# Substitutions in a minibinder against holo-[acyl-carrier-protein] synthase

The starting design is an 87-residue minibinder that lays its second strand alongside the N-terminal strand of its target, holo-[acyl-carrier-protein] synthase from Bacillota. Its first helix covers the neighboring face of the target's sheet. All structures and outcomes here come from computation, and none from measurement.

Target sequence: MIRGIGTDIVEIERIKKAIKSNPNFINRFFTQKEIEYFKLRKFNANTISGNFAAKEAVSKALGSGFRGFGLKDIEVLRDELGKPIVNLSDKLYKMFNLDNYNIFISISHSNTDAIAYAIIEVI

Starting binder: GDLNGPYPYPFVIEFEVLRSDVRAVAARIVAIHAAHLDPAIDMFFFFFPLPRGRVRVRITVEAQRDDRATRRFLRALRRLKRRYEVR

Predicted complex (target, then binder):
């Protein structure tokens, strides 16, 4: 049964501005594996914004927002088919007892925004 | 998130539905959100199982402003509540 759904909408221009004004923005908020993926995508702002929105959506689906953990605790990658996959830190597994749940995300874009949904369901 | 924040206007919509309706209710909430996309409006929702095939739905909306767009989104969610809620 579905337990919870988190949503997030991020303005792509806000991500562009954050990257431009803070050269450490990417390194501060994304894992090394995410940065490697961004390099393959030539640091496309849609891709970065989508990952950012997905992290926010997951934090809301957990019921807390970012309290006691940060954006790097939620890693968003792609499988061979290009589907988003979520890797969570050991801290989150203990904090939210995640062994009993499946987590799914979707990421989409409008012309101006990245949109993410995170779904948590009981195994 | 903090990039768009703050969101000082919280709203909670809470009601009970039949367990058999949980998937339909979830899909409808998502469809309503997709029809009202606005970075100034955050939303998340949860299902809490209850005895006798009932489920409590809690929808949390957090907005940057209490404006027409926020009120329109809330009205759509309240209409969904009236359609699916049980006693």
């Amino acid at each position: 049964m579905i337990r919870g759904i988190g949503t997030d909408i991020v303005e792509i221009e806000r991500i562009k501005k954050a990257i431009k004004s803070n050269p450490n923005f990417i390194n501060r908020f994304f894992t090394q594996k995410e940065i490697e993926y961004f390099k393959l995508r030539k640091f496309n702002a849609n891709t970065i914004s989508g990952n950012f929105a997905a992290k926010e959506a997951v934090s809301k689906a957990l019921g807390s927002g970012f309290r006691g953990f940060g954006l790097k605790d939620i890693e968003v990658l792609r499988d061979e088919l290009g589907k988003p996959i979520v890797n969570l830190s050991d801290k989150l597994y203990k904090m939210f007892n995640l062994d009993n749940y499946n987590i799914f995300i979707s990421i989409s874009h409008s012309n101006t925004d990245a949109i993410a949904y995170a779904i948590i369901e009981v195994i | 998130g903090d990039l768009n924040g703050p969101y000082p206007y919280p709203f909670v919509i809470e009601f009970e539905v039949l367990r058999s309706d949980v998937r339909a209710v979830a899909a409808r909430i998502v469809a309503i959100h997709a029809a009202h996309l606005d970075p100034a409006i955050d939303m998340f929702f949860f299902f809490f199982p209850l005895p006798r095939g009932r489920v409590r739905v809690r929808i949390t909306v957090e907005a940057q402003r209490d404006d027409r767009a926020t009120r329109r989104f809330l009205r759509a969610l309240r209409r969904l509540k009236r359609r699916y809620e049980v006693r």

Binder Met43, Phe45 and Phe47 pair through backbone hydrogen bonds with target Thr7, Ile5 and Arg3, respectively. From the helix, binder His33 rests against target Thr7, Ile9 and Tyr117. Binder Asp42 forms a salt bridge with target Lys60, while Leu3, in the binder's N-terminal loop, lies against target Arg14, Ile15 and Phe52.

Each mutant is built from, and compared with, the best design so far, called the incumbent.

## L3I, H33Y, P39V and F44I

Together, L3I, H33Y, P39V and F44I are predicted to destabilize the complex severely. The mutant cannot be placed reliably on the target, so its contacts are unknown.

All four binder positions touch the target in the incumbent. Tyrosine is larger than His33 and may be unable to reproduce its hydrogen bond to target Tyr117. The other substitutions put β-branched side chains against target Ile15, Ile9 and Lys60. No single change can be blamed, and none is kept.

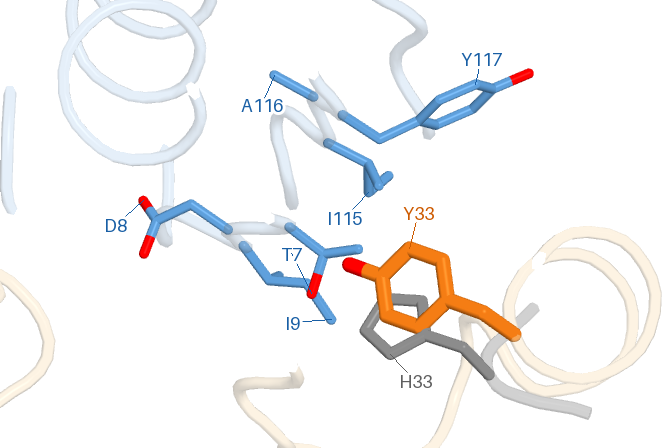
Binder H33Y, with the old side chain in gray and the new in orange, beside target Thr7, Ile9 and Tyr117 in blue. Only one of the repeated predictions is pictured each time, with dashes for its possible hydrogen bonds; the discussion ignores those that don't recur across predictions.

## A34V, D42A, M43N and F46L

When A34V, D42A, M43N and F46L are combined, modelled binding drops sharply.

Binder Ala42 cannot form the salt bridge with target Lys60. Asn43 hydrogen-bonds to target Thr7 but loses the backbone pairing, and Leu46 retains contact with target Gly63 while giving up Gly4 and Ala61. Binder residue 34 only grazes target Tyr117 in either form. The losses along the binder strand are a plausible collective cause, and the starting design stays.

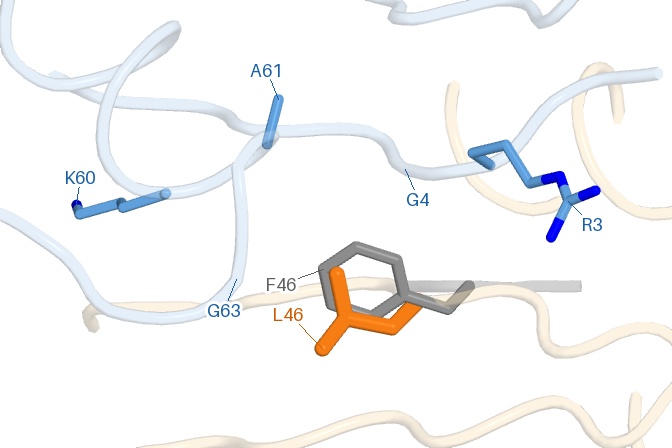
Binder F46L near target Gly4, Ala61 and Gly63.

## F45M

For the binder carrying F45M, predicted association is favored over that of the incumbent.

Like phenylalanine, methionine at this strand position pairs with the backbone of target Ile5 and lies against its side chain. The gains are nearby: binder Val30 now reaches target Ile5, and binder Phe47 reaches target Arg3 and Ile5. A slimmer, flexible side chain may let these neighbors close in. F45M is carried forward.

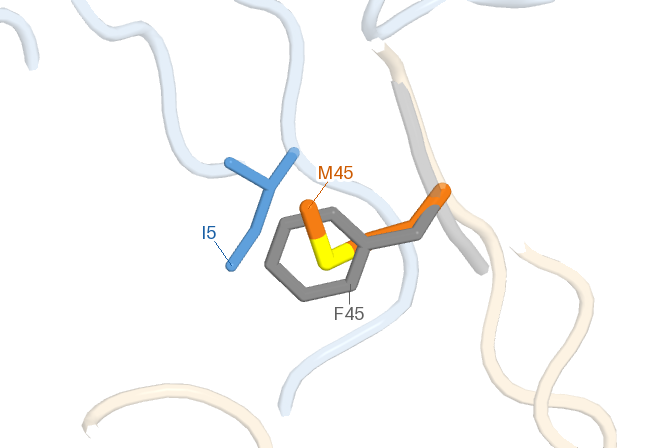
Binder F45M beside target Ile5.

## F46H

With F46H, the binder is expected to hold the target about as well as before.

In the incumbent, this strand residue lies against target Gly4, Ala61, Leu62 and Gly63. Histidine keeps only the Gly63 packing but hydrogen-bonds to the target backbone at Lys60, Ala61 and Gly63, where a helix ends. Helix ends expose backbone groups that suit a polar ring, so the new bonds may offset the lost packing. The incumbent keeps Phe46.

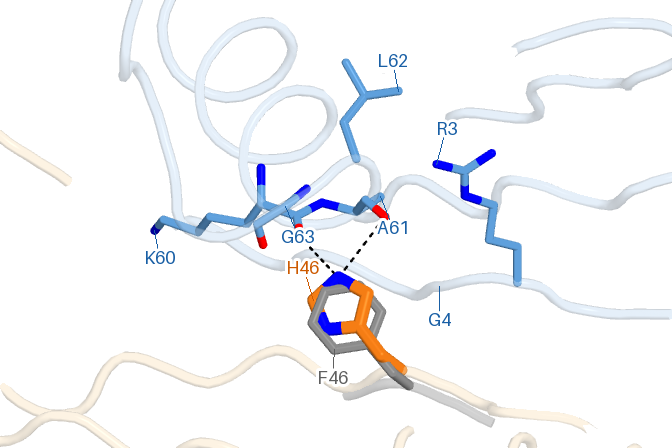
Binder F46H with target Gly4 and Lys60 through Gly63.

## P39H

Taken on its own, P39H appears to disfavor binding in the prediction.

This binder loop residue touches target Ile9 and Glu11 in both forms, so the contacts do not explain the decline. Proline restricts backbone motion and may help shape the loop leading into the pairing strand. Pro39 stays.

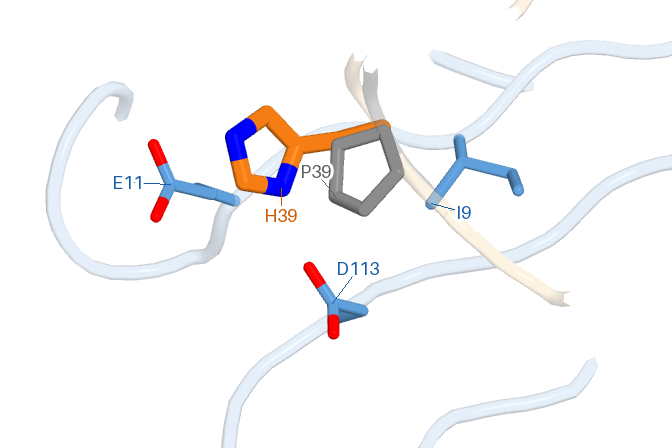
Binder P39H near target Ile9, Glu11 and Asp113.

## R23E, L37V, D42L and F46W

The set R23E, L37V, D42L and F46W greatly destabilizes the modelled complex.

On the binder helix, R23E turns a salt bridge with target Glu121 into a meeting of negative charges. D42L removes another salt bridge, to target Lys60. Binder Val37 still touches target Ile9 and Ile115, while Trp46 hydrogen-bonds to the backbone of target Ala61 but no longer packs against it or Gly4. Poorer electrostatics is a reasonable explanation, though it is not isolated here. All four are discarded.

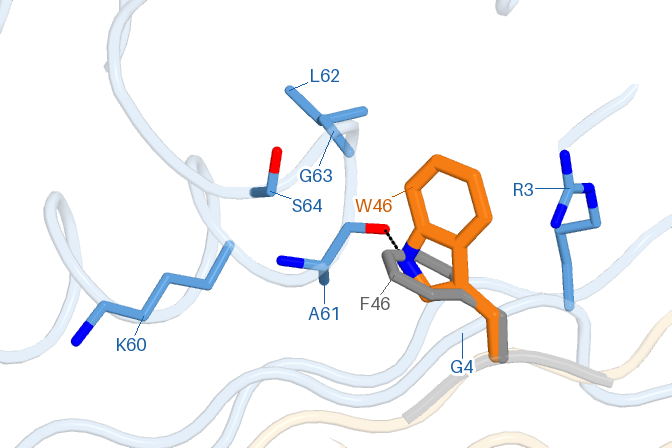
Binder F46W with target Gly4, Ala61, Leu62 and Gly63.

## M45A

When M45A is introduced, computed binding rises.

Alanine preserves both the backbone pairing and the packing with target Ile5. The binder helix also gains contacts, Ala26 with target Ile2 and Ile29 with target Ile5. The progression from phenylalanine through methionine to alanine suggests that bulk here holds the helix away from the target strand. Ala45 joins the incumbent.

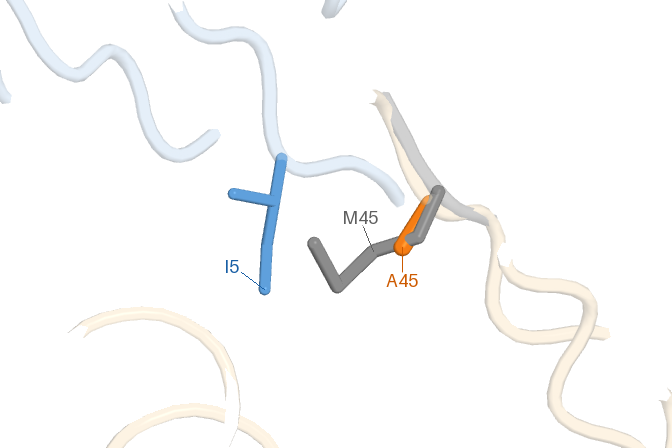
Binder M45A beside target Ile5.

## H33V

For the binder carrying H33V, association is predicted to be less favorable than for the incumbent.

Valine still touches target Thr7 and Tyr117, but it falls short of Ile9 and has no polar group to offer Tyr117. The backbone hydrogen bond from binder Ala34 to that tyrosine also disappears, as does the packing of binder Ala45 against target Ile5. Histidine seems to supply both reach and polarity at this helix position, and it is retained.

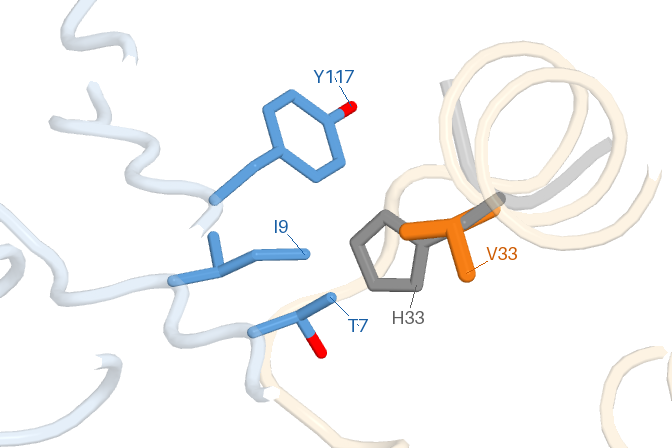
Binder H33V facing target Thr7, Ile9 and Tyr117.

## G1S, D2R, D38S and F46H

With G1S, D2R, D38S and F46H, the binder is predicted to grip the target more avidly.

Binder Gly1 hardly meets the target, whereas Ser1 hydrogen-bonds to target Asp8, pairs with the backbone of Ile9 and touches Val10. Binder Asp2 bridges to target Lys60 but sits near the like-charged Asp8; Arg2 instead bridges to target Glu56 and lies against Phe66. Binder Leu3 loses a backbone hydrogen bond to target Arg14 but gains contact with Val10 and Phe25, and binder Asn4 bonds to the backbone of target Glu11.

Binder residue 38 remains peripheral, and His46 bonds to the backbone of target Lys60 and Ala61. Because F46H alone is neutral in an earlier background, the N-terminal changes are the likelier source of the gain, although neither is tested separately. All four are carried forward.

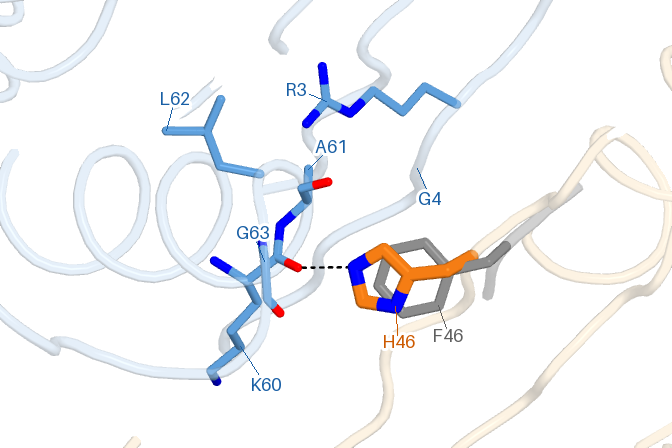
Binder F46H beside target Lys60, Ala61 and Gly63.

## F44K

By itself, F44K appears neutral for predicted binding.

Either side chain at this strand position lies against target Lys60. Lysine's hydrocarbon stem may stand in for the ring while its flexible tip avoids the neighboring positive charge. Binder Arg2 also reaches target Leu71, without evident benefit. Phe44 stays.

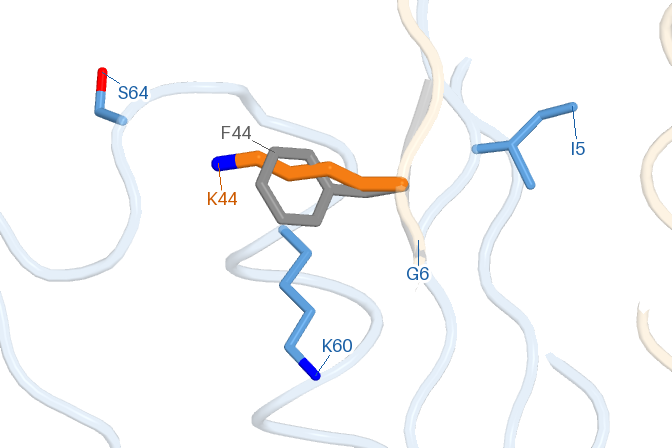
Binder F44K near target Gly6, Lys60 and Ser64.

## L3W, V30W, D42W and A45N

The computed outcome of L3W, V30W, D42W and A45N is a much less stable complex. No dependable bound arrangement emerges, so only the old contacts offer clues.

Binder Leu3 sits among target Val10, Ile15, Phe25 and Phe52, and Val30 sits against target Ile5 and Tyr117; tryptophan could crowd either site. D42W removes the charge that pairs with target Lys60, and A45N puts a polar amide beside target Ile5. Any of these may contribute, and the incumbent stands.

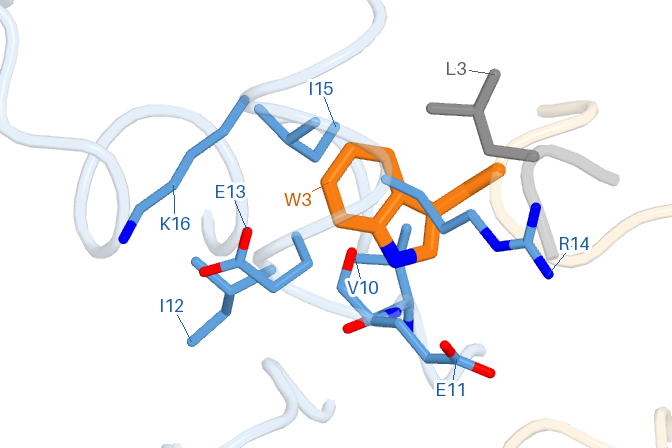
Binder L3W, laid onto the earlier design's pose, near target Val10, Arg14 and Ile15.

## S38T

When S38T is tried, modelled binding holds steady.

Serine and threonine both merely brush target Ile9, so the extra methyl group in this binder loop probably has little to engage. A hydrogen bond appears between binder His33 and target Thr7 without shifting the outcome. Ser38 remains.

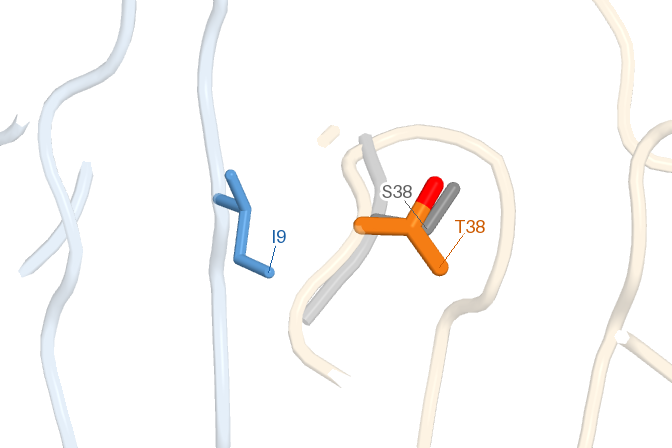
Binder S38T near target Ile9.

## I29Y, D42Q, M43K and F47V

For the binder carrying I29Y, D42Q, M43K and F47V, predicted association is strongly disfavored relative to the incumbent.

Tyr29 on the binder helix keeps its contact with target Ile5, but the strand changes each give something up. Gln42 replaces the salt bridge to target Lys60 with a hydrogen bond. Lys43 still bonds to target Thr7 but loses the backbone-to-backbone pairing, and Val47 no longer reaches target Ile2 or Ile5. The binder's N-terminal loop also loses interactions with target Asp8, Glu11 and Phe25. The damage may be cumulative, and none of the four is kept.

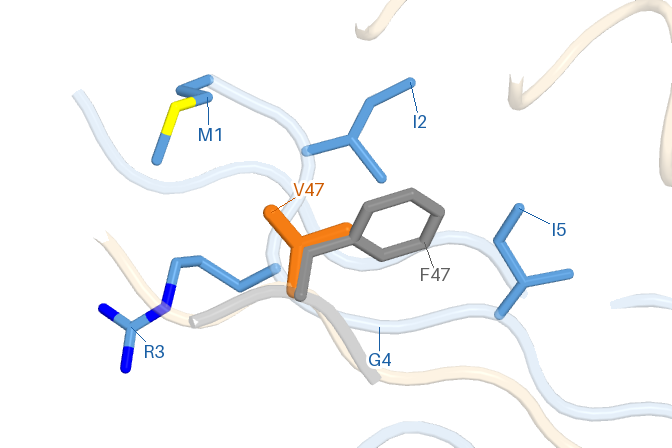
Binder F47V alongside target Ile2, Arg3 and Ile5.

## V30L

With V30L, the binder is expected to engage the target much as before.

Leucine preserves the helix contacts with target Ile5 and Tyr117 and extends to Ile119. This hydrophobic patch seems to accept a slightly longer side chain without rewarding it. Val30 is retained.

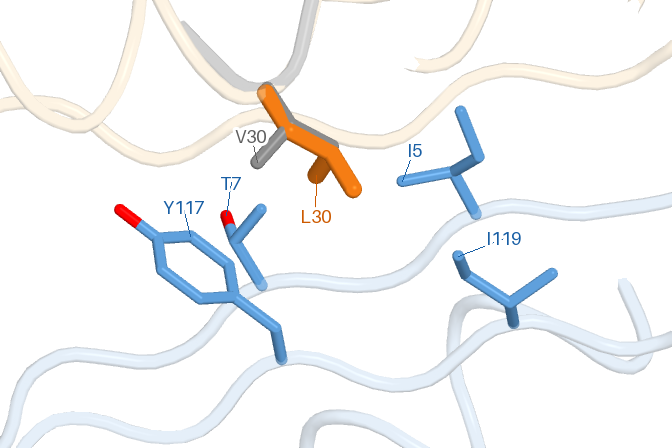
Binder V30L facing target Ile5, Tyr117 and Ile119.

## L37M

Taken alone, L37M appears to make little difference to computed binding.

Both side chains reach from the binder loop to target Ile9 and Ile115, consistent with their similar size and nonpolar character. Binder Arg2 again picks up target Leu71. The incumbent keeps Leu37.

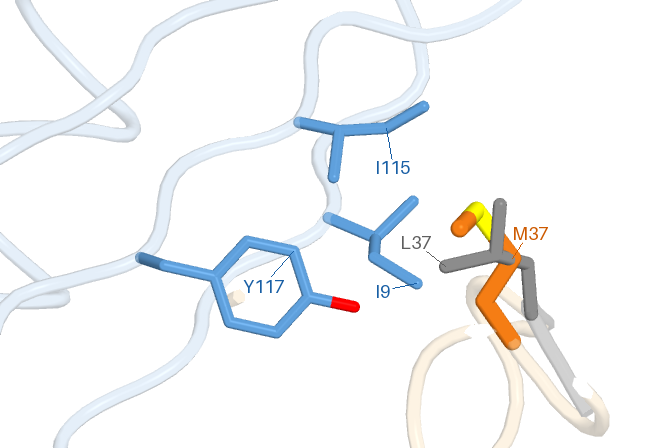
Binder L37M beside target Ile9, Ile115 and Tyr117.

## F47Y

F47Y leaves the predicted stability of the complex essentially unchanged.

Tyrosine maintains the strand pairing with target Arg3 and the packing against Ile2, Arg3 and Ile5, suggesting that either ring serves. Binder Val22 gains contact with target Ile2. Farther away, the binder's Ser1 side chain switches from target Asp8 to Glu56, Arg2 loses its salt bridge, and Leu3 leaves target Phe25, with no clear net effect. Phe47 stays.

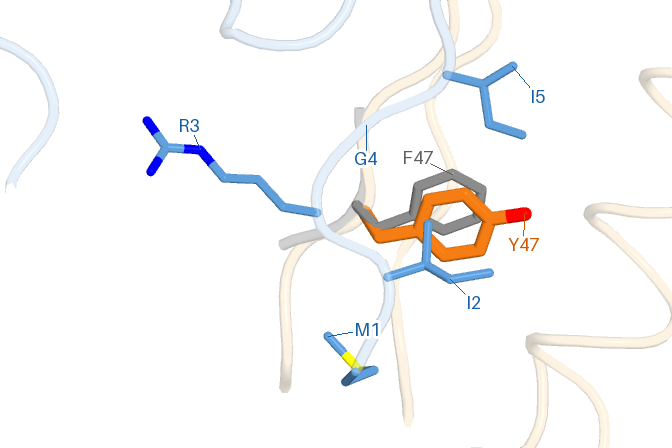
Binder F47Y alongside target Ile2, Arg3 and Ile5.

## The resulting design and the target's preferences

The best design of the series carries G1S, D2R, D38S, F45A and F46H relative to the start, and is predicted to bind far better.

Final binder: SRLNGPYPYPFVIEFEVLRSDVRAVAARIVAIHAAHLSPAIDMFAHFFPLPRGRVRVRITVEAQRDDRATRRFLRALRRLKRRYEVR

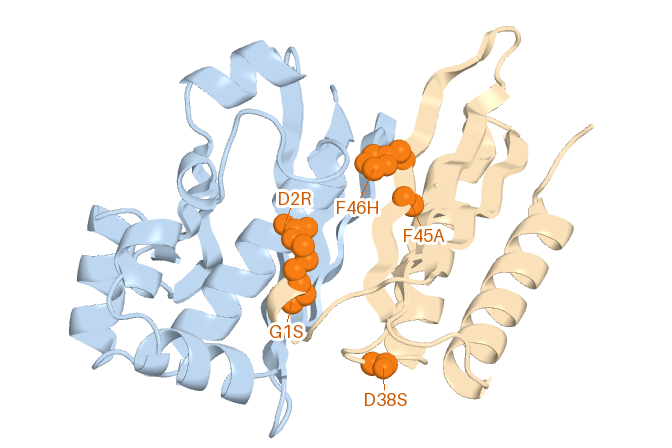
The final complex, with the target in pale blue, the binder in pale orange and side chains that differ from the start as orange spheres.

The predictions favor a binder strand that pairs with target Thr7, Ile5 and Arg3 through positions 43, 45 and 47. Position 45 does best with a small alanine, apparently letting the helix approach, and position 47 accepts phenylalanine or tyrosine. Position 46 accommodates phenylalanine or histidine against the end of the target helix.

Around that strand, the favored binder has histidine at 33, proline at 39 and medium-sized hydrophobic residues at 3, 30 and 37. Its Arg2 and Asp42 meet opposite charges on target Glu56 and Lys60, and its Ser1 bonds to target Asp8, although the evidence for positions 1, 2, 3 and 42 comes only from combined substitutions. Binder positions 38 and 44 show some tolerance.

The predictions argue against valine at 33, histidine at 39 and bulk at 45. They also disfavor combinations that remove salt bridges, disturb the strand pairing or put several large rings into already occupied sites.